# A nanobody against ketoisovalerate oxidoreductase

The target is ketoisovalerate oxidoreductase from Aquificota, possibly a single domain of the enzyme.

Target sequence: MARFEIRIIGTAGQGSITAAIILAKAAVEDGKYATQTALYGAAMRTGVSIGDCIIDNEEIDFPKVINADAIIIQSQEAYDKIKLPSLTGNKDILANVKEGAYVILDKDLVKHNLDTSKYKVIEVPMAKVAAEIVGKRQVMNVVALAALQEITKMLSKEAG

Its site spans the helical stretches I22–D30 and L145–A159, with neighboring loop and strand residues such as G31, K32, Y33 and I55.

Starting nanobody: EVQLVESGGGLVQAGGSLGLSCSASGLTFSEYRMGWYRQAPGKQREFVARINTRGITDYADTVKGRFTISRDNAKNTVYLQMNSLKPEDTAVYYCSSRFLLSTYYWGQGTLVTVSS

Computed backbone of the complex, before any changes:
């Protein structure tokens, strides 16, 4: 597989950073190269946390997400704060999203008007499914994992 | 479609050796982590060995030093060499493949019986 850039964005405490770590570890276990970064300062000021992961079959020369191949958006708050390009000025925390990039959202928690001709929008009832399955654990971590499994499924089709 | 086909199972005496192989098709084999799992009657399927795309291996404690996993990317095949076999190694052995956080692909399994 070629370089794949993923950004996981949610309200603080939704497990965005943990999910990026889990994905990076899975990639390294597979024998791929991966980087993981986190934006803790943004979470403290905005209530939004960002977990970034880059995966490649080759060594990673530039460990920052520049052009996201996939973005996971776990909350309306995260969506609203990232969907304001005039306010963000195309800063590094909002990567340019590739034409045809995956945008994964919680079906029930995130209202959006994304252009489906530009993005592969996937609406997943992440929080609902996690609550029904887990019951005992922090729902947030399981929600992020559910979204990562959908991305993994899509990437495995491209690798096969 | 992805297919994993195990072979090499059979009956072997305790202390003996057996080599298993698994042929994979319908996937880009060099991109996948490969592994072996086993399930004895009435027990849960358990991890035995895995090998990643760069040849890094990992083993269950119960088989370390006795079993060796290897892969041949040119033949799309993963192997399990089992030495110093014990009756406790009696199980159906399953070949597996995984990509990142995917669910596992599984073969149909091959039976290994170790007689005392």
């Amino acid at each position: 597989m070629a370089r794949f850039e993923i950004r996981i964005i949610g309200t603080a405490g939704q497990g965005s950073i943990t999910a990026a770590i889990i994905l990076a570890k899975a990639a390294v276990e597979d024998g791929k190269y991966a980087t993981q970064t986190a934006l803790y300062g943004a979470a403290m000021r905005t209530g939004v946390s960002i977990g970034d992961c880059i995966i490649d079959n080759e060594e990673i020369d530039f460990p920052k997400v520049i052009n996201a191949d996939a973005i996971i958006i776990q909350s309306q708050e995260a969506y609203d704060k990232i969907k304001l390009p005039s306010l963000t000025g195309n800063k590094d925390i909002l990567a340019n999203v590739k034409e045809g990039a995956y945008v994964i959202l919680d079906k029930d928690l995130v209202k959006h008007n994304l252009d489906t001709s530009k993005y592969k929008v996937i609406e997943v009832p992440m929080a609902k499914v996690a609550a029904e399955i887990v019951g005992k654990r922090q729902v947030m971590n399981v929600v992020a994992l559910a979204a990562l499994q959908e991305i993994t499924k899509m990437l495995s089709k491209e690798a096969g | 479609e992805v297919q994993l086909v195990e072979s090499g199972g059979g009956l072997v005496q305790a202390g003996g050796s057996l080599g298993l192989s698994c042929s994979a098709s319908g996937l880009t084999f060099s991109e996948y982590r490969m592994g072996w799992y086993r399930q004895a009657p009435g027990k849960q399927r358990e991890f035995v060995a895995r090998i990643n795309t760069r040849g890094i291996t990992d083993y269950a404690d119960t088989v370390k030093g006795r079993f060796t996993i290897s892969r041949d990317n040119a033949k799309n095949t993963v192997y399990l060499q089992m030495n110093s076999l014990k009756p406790e190694d009696t199980a159906v052995y399953y070949c597996s493949s995984r990509f990142l956080l995917s669910t596992y692909y599984w073969g149909q399994g091959t039976l290994v019986t170790v007689s005392s």

Numbering runs sequentially along each chain, without an antibody scheme. Every structure and binding effect here is a computed estimate that only experiment could confirm. Swaps are always in the binder, and each variant is made from and compared with the incumbent, the best design so far.

## The center of the site

Problem: What do Y32F, R54N, F99P and L100Q do together? Binder Y32 grazes target S156, and R54 hydrogen-bonds to target G31. In CDR3, F99 and L100 cover target residues including K32, L155 and I55.

Solution: The predicted effect is strongly negative, and no reliable pose emerges. Losing an aromatic ring and making a leucine polar probably removes much of the greasy contact.

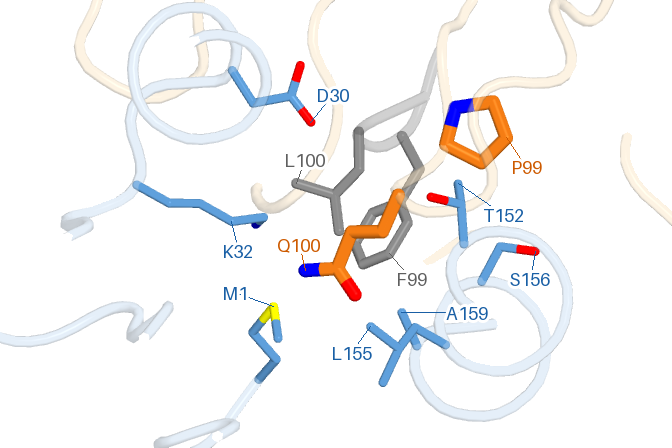
L100Q and F99P overlaid on the incumbent's pose near target D30, K32 and L155, with old side chains gray, new ones orange and target residues blue. These views use one predicted model apiece and draw its polar contacts as dashes; the discussion ignores those that don't recur across predictions.

Problem: What about Y32W, T53Y and R54Q? Binder Y32 only brushes the target, while T53 and R54 in CDR2 hydrogen-bond to the target backbone at D30 and G31.

Solution: This variant is predicted to bind far worse and cannot be placed confidently. The larger rings may crowd the interface, and glutamine lacks arginine's reach.

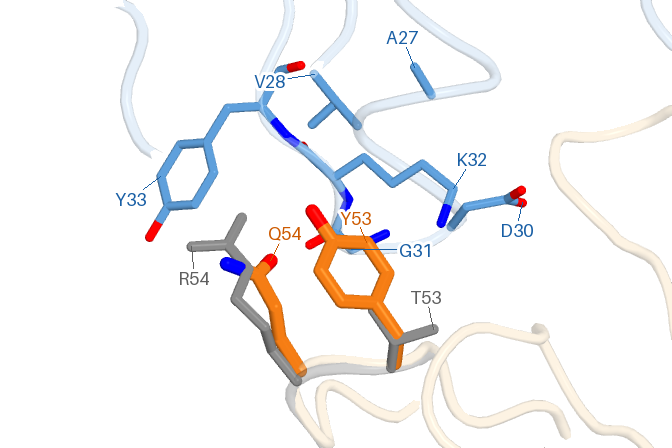
T53Y and R54Q overlaid on the incumbent's pose near target D30, G31 and Y33.

Problem: How do R33P, F99Q and L101V fare? Binder R33 forms salt bridges with target E29 and D30, F99 rests on target L155, and L101 nestles among target I22, L23, A26, L148 and T152.

Solution: They come out far behind in the prediction, with no trustworthy pose. Proline cannot form salt bridges, and both CDR3 swaps shed hydrophobic surface, so either change could matter.

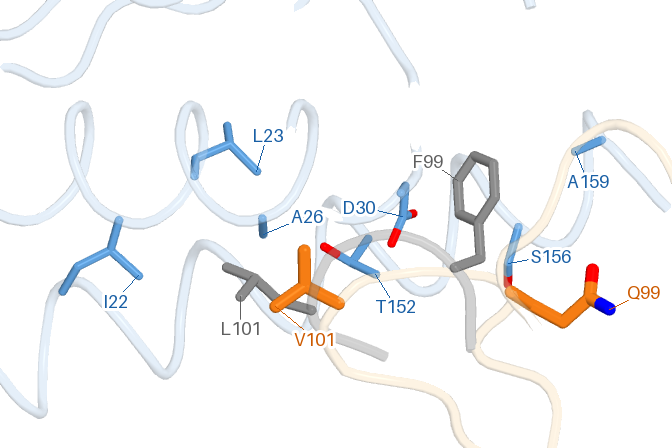
L101V and F99Q overlaid on the incumbent's pose near target I22, L23 and S156.

Problem: What follows from T53V, F99Y and L101S? Binder T53 bonds to the target's D30–G31 backbone, while F99 and L101 lie against its helices.

Solution: The combination is computed to be very unfavorable, leaving the pose uncertain. Small, polar serine is a likely culprit, since it cannot fill leucine's hydrophobic niche.

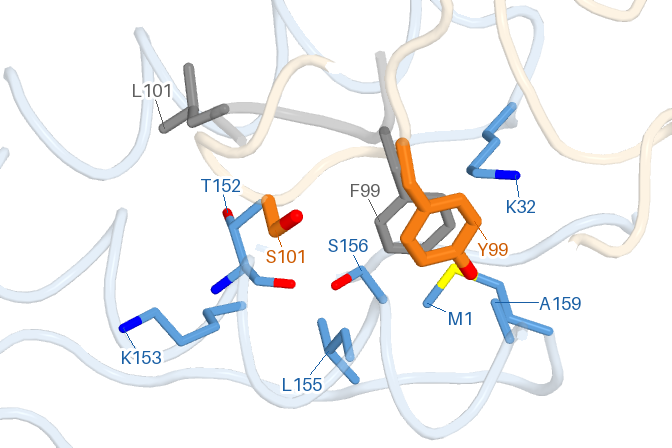
L101S and F99Y overlaid on the incumbent's pose near target K32, T152 and L155.

## The CDR1 edge and the loop tips

Problem: Consider T28D, T53I and T103D. Binder T28 hydrogen-bonds to the backbone of target A159, T53 to that of target D30 and G31, and T103 has no steady partner. What happens without these threonines?

Solution: The predicted effect is positive, and this variant becomes the incumbent. Binder D28 still touches target A159 without the hydrogen bond, and D103 stays free. I53 keeps the backbone-to-backbone bond with target D30 and lies against D30 and G31, suggesting that nonpolar contact can replace the hydroxyl. Binder R54 gains a bond to target Y33, while E31 and N52 each lose one. No single swap can take the credit.

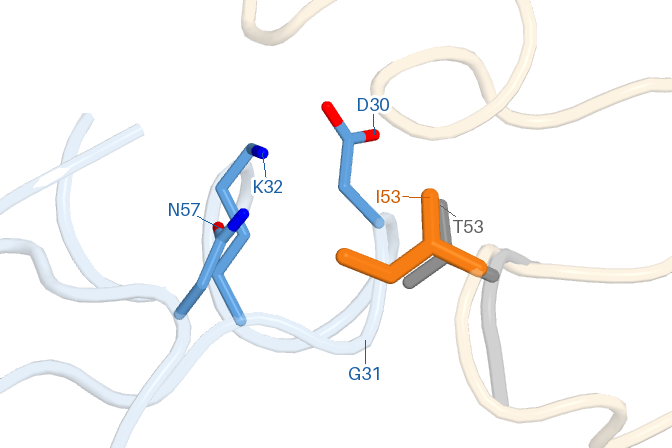
T53I beside target D30, G31 and K32.

Problem: What do G26N, D28Y, F99L and L101I bring? Binder G26 has no steady contact and D28 touches target A159, while F99 and L101 each meet several target residues.

Solution: The variant is predicted to bind worse. Binder N26 stays free and Y28 still meets target A159. However, L99 touches only target S156, and I101 only target L148 and Q149, leaving I22, L23 and A26. Shape apparently matters as well as hydrophobicity: isoleucine has leucine's size but branches nearer the backbone.

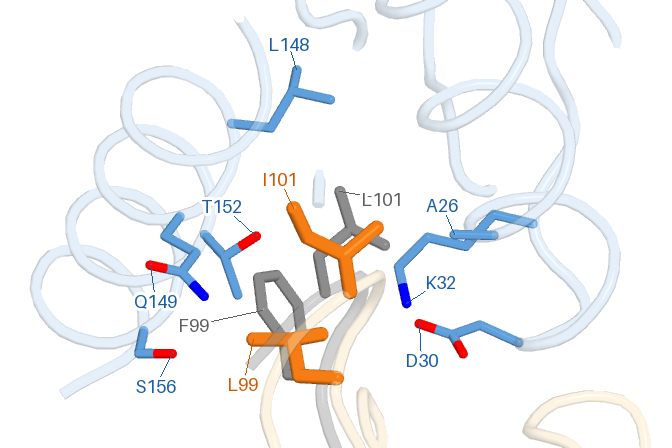
L101I and F99L beside target L148, Q149 and S156.

Problem: Where do L100F, L101D and Y105T lead? Binder L100 sits against target A27, K32 and I55, L101 lies between the helices, and Y105 skims target S156.

Solution: They are predicted to be very harmful, and no convincing pose is found. Burying aspartate's charge among hydrophobic side chains is probably costly, and phenylalanine may be too large at 100.

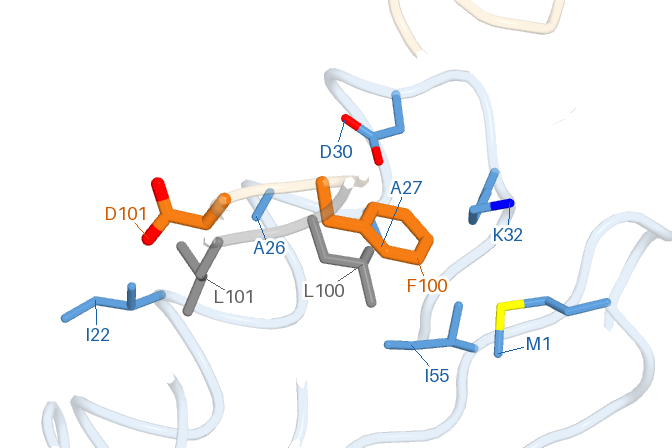
L100F and L101D overlaid on the incumbent's pose near target I22, A27 and I55.

Problem: What is the effect of Y32F, F99W and L101Y? Binder Y32 now hydrogen-bonds to target S156, F99 adjoins that same serine, and L101 reaches target L148.

Solution: The variant falls far behind in the prediction, without a dependable pose. Phenylalanine lacks tyrosine's hydrogen-bonding hydroxyl, and the bigger CDR3 rings may not fit.

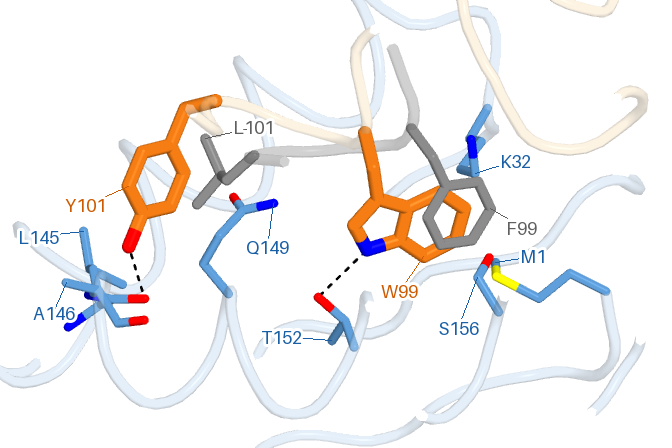
F99W and L101Y beside target K32, Q149 and T152.

Problem: How about D28S, Y32G, N52G and I53L? Binder D28 and Y32 meet target A159 and S156 respectively, while N52 and I53 lie on target D30 and G31.

Solution: The predicted effect is sharply negative, with no clear placement. The glycines remove contacting side chains and may loosen both loops.

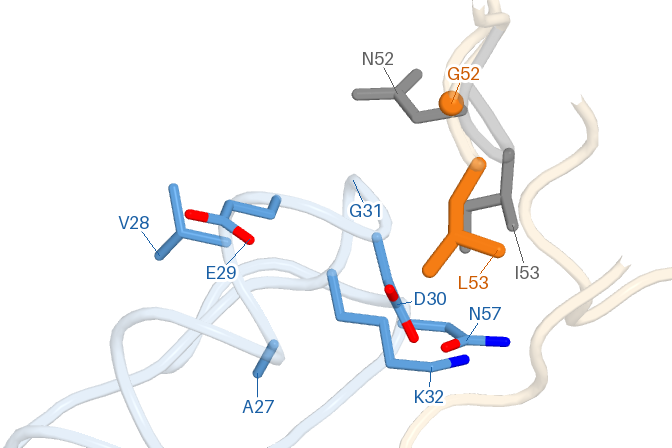
I53L and N52G overlaid on the incumbent's pose near target E29, D30 and G31.

Problem: What comes of N52R, R54I, F99M and L101H? Binder N52 touches target D30 and G31, R54 bonds to target G31 and Y33, and F99 and L101 cover the helices.

Solution: Much worse binding is predicted, and the pose is unresolved. Isoleucine's side chain cannot make arginine's hydrogen bonds, and polar histidine probably suits the hydrophobic niche poorly.

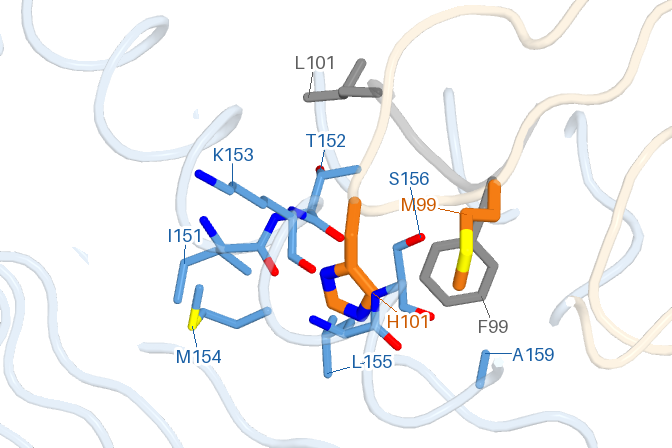
L101H and F99M overlaid on the incumbent's pose near target T152, L155 and S156.

## The flanks of CDR2 and CDR3

Problem: Take I56D, D58K, S102A and D103P. Binder S102 just reaches target T152, and the other three have no steady contact. What do these swaps do?

Solution: They are computed to be favorable, giving a new incumbent. Binder A102 lies against target T152 and K153 and makes a backbone hydrogen bond to T152, as L101 loses its own. P103 also meets target K153, and its ring may steady the loop. Binder D56 stays free and K58 grazes target E29. Elsewhere, binder R50 gains a salt bridge and N52 a hydrogen bond to target E29, and Y32 bonds to the target's S156 backbone. Removing the acid at 58 may ease the approach to E29, though no swap is tested alone.

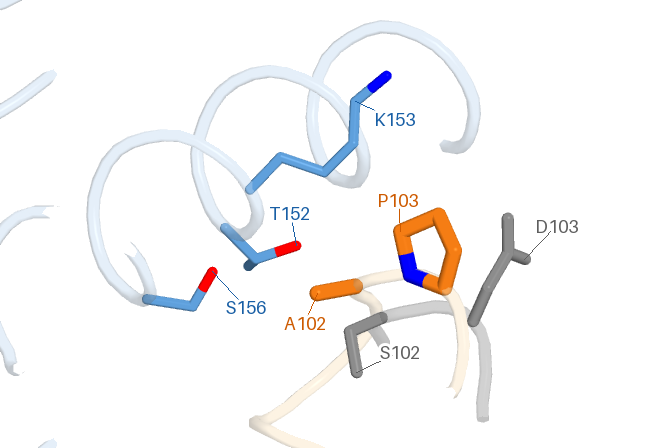
S102A and D103P beside target T152, K153 and S156.

Problem: What happens with L27N, L101N and P103Y? Binder L27 brushes target G160, L101 contacts target I22, L23, A26 and L148, and P103 leans on target K153.

Solution: The prediction puts this variant far behind and yields no firm pose. Asparagine at 101 likely pays for burying a polar group where it has few partners.

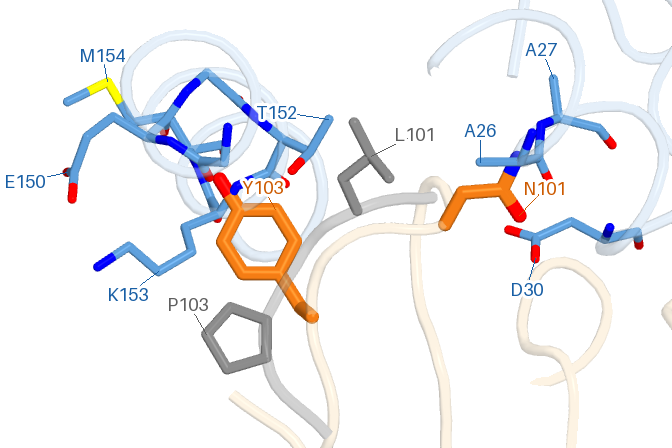
L101N and P103Y overlaid on the incumbent's pose near target A26, T152 and K153.

Problem: How do R50Y, N52I, L100K and A102N compare? Binder R50 and N52 engage target E29, L100 touches target A27, K32 and I55, and A102 sits on target T152 and K153.

Solution: The set is predicted to be highly harmful, with no credible pose. Tyrosine gives up the salt bridge, and the new lysine may be repelled by target K32.

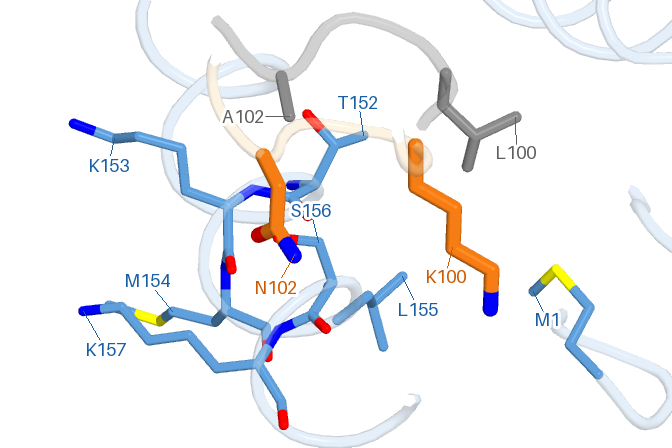
L100K and A102N overlaid on the incumbent's pose near target M1, T152 and K153.

Problem: And E31H, N52T, R54M and A102T? Binder E31 forms a salt bridge with target K32 and hydrogen bonds with target M1 and N57. N52 and R54 bond along the target's E29–Y33 stretch, and A102 meets target T152.

Solution: These swaps are computed to be strongly unfavorable, and placement is doubtful. They probably dismantle much of the polar network at once.

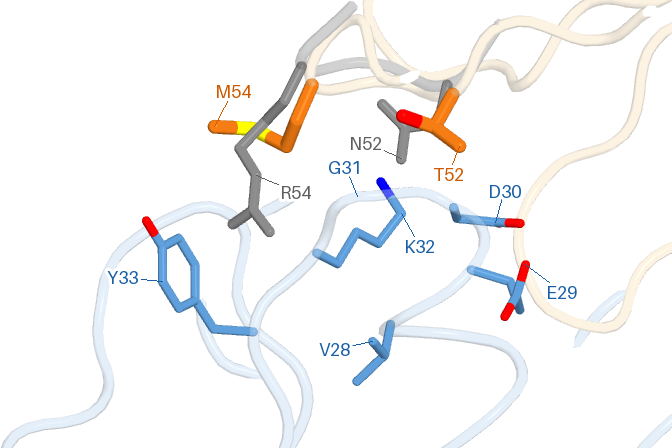
N52T and R54M overlaid on the incumbent's pose near target E29, G31 and Y33.

Problem: What do D56E, K58Y, A102S and P103T change? Binder D56 is free, K58 skims target E29, and A102 and P103 both touch target K153.

Solution: The predicted effect is negative. Binder E56, Y58 and T103 make no steady contact, and S102 only grazes target T152. The links from binder R50 and N52 to target E29 disappear, as does the bond from Y32 to the target's S156 backbone. This largely undoes the contacts gained with the incumbent, suggesting that these flanking positions tune how the whole nanobody sits.

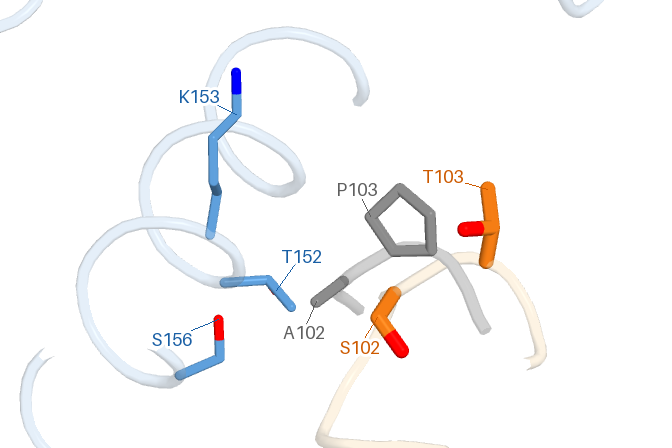
A102S and P103T beside target T152, K153 and S156.

Problem: What results from N52D, F99I and P103A? Binder N52 bonds to the backbone of target E29, F99 touches target M1, K32, L155 and S156, and P103 meets target K153.

Solution: Predicted binding is far worse, and no pose stands out. Aspartate may be repelled by target E29 and D30, while the smaller CDR3 side chains probably cover less surface.

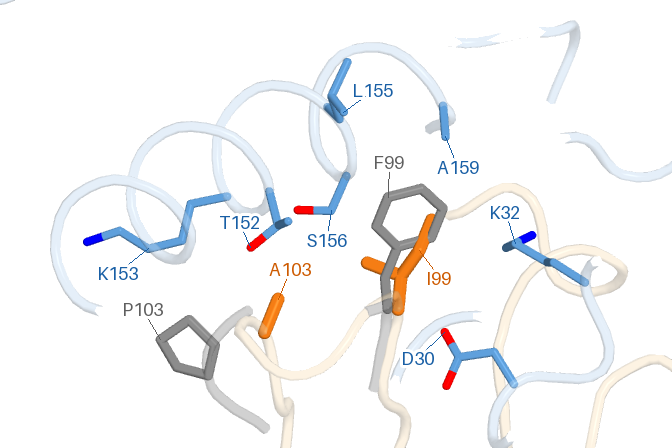
F99I and P103A overlaid on the incumbent's pose near target D30, K153 and L155.

## The whole interface

The best design carries T28D, T53I, I56D, D58K, S102A and T103P relative to the start. It comes out far ahead of the start in the prediction, with moderate confidence in its modelled interface.

Final nanobody: EVQLVESGGGLVQAGGSLGLSCSASGLDFSEYRMGWYRQAPGKQREFVARINIRGDTKYADTVKGRFTISRDNAKNTVYLQMNSLKPEDTAVYYCSSRFLLAPYYWGQGTLVTVSS

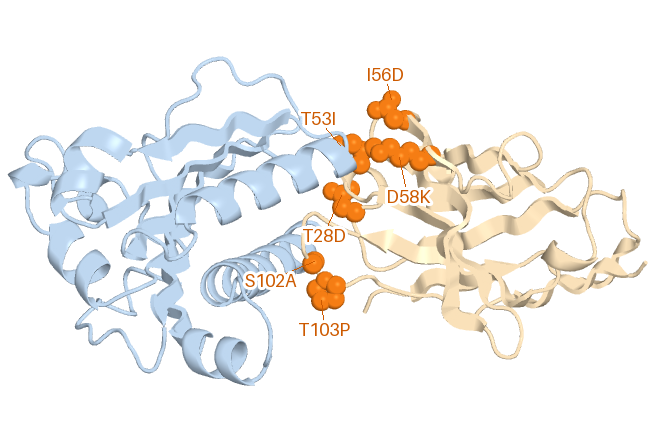
The final complex, with the target pale blue, the binder pale orange and side chains that differ from the start as orange spheres.

The predictions favor a hydrophobic CDR3 of a particular shape: phenylalanine at 99 against target L155, leucine at 100 against target A27 and I55, and leucine at 101 between the helices. Compact alanine and proline at 102 and 103 appear to suit target T152 and K153.

Around this core, they favor complementary polar groups: binder E31 for target K32, Y32 for target S156, and R33 and R50 for target D30 and E29. Binder N52, I53 and R54 follow the target's E29–Y33 backbone, and position 53 can be nonpolar.

Because the swaps always come in groups, these preferences are inferences. The predictions argue against polar, bulkier or differently branched replacements at binder 99–101, and against removing the charged and hydrogen-bonding side chains that meet target E29–Y33 from binder positions 31, 33, 50 and 54.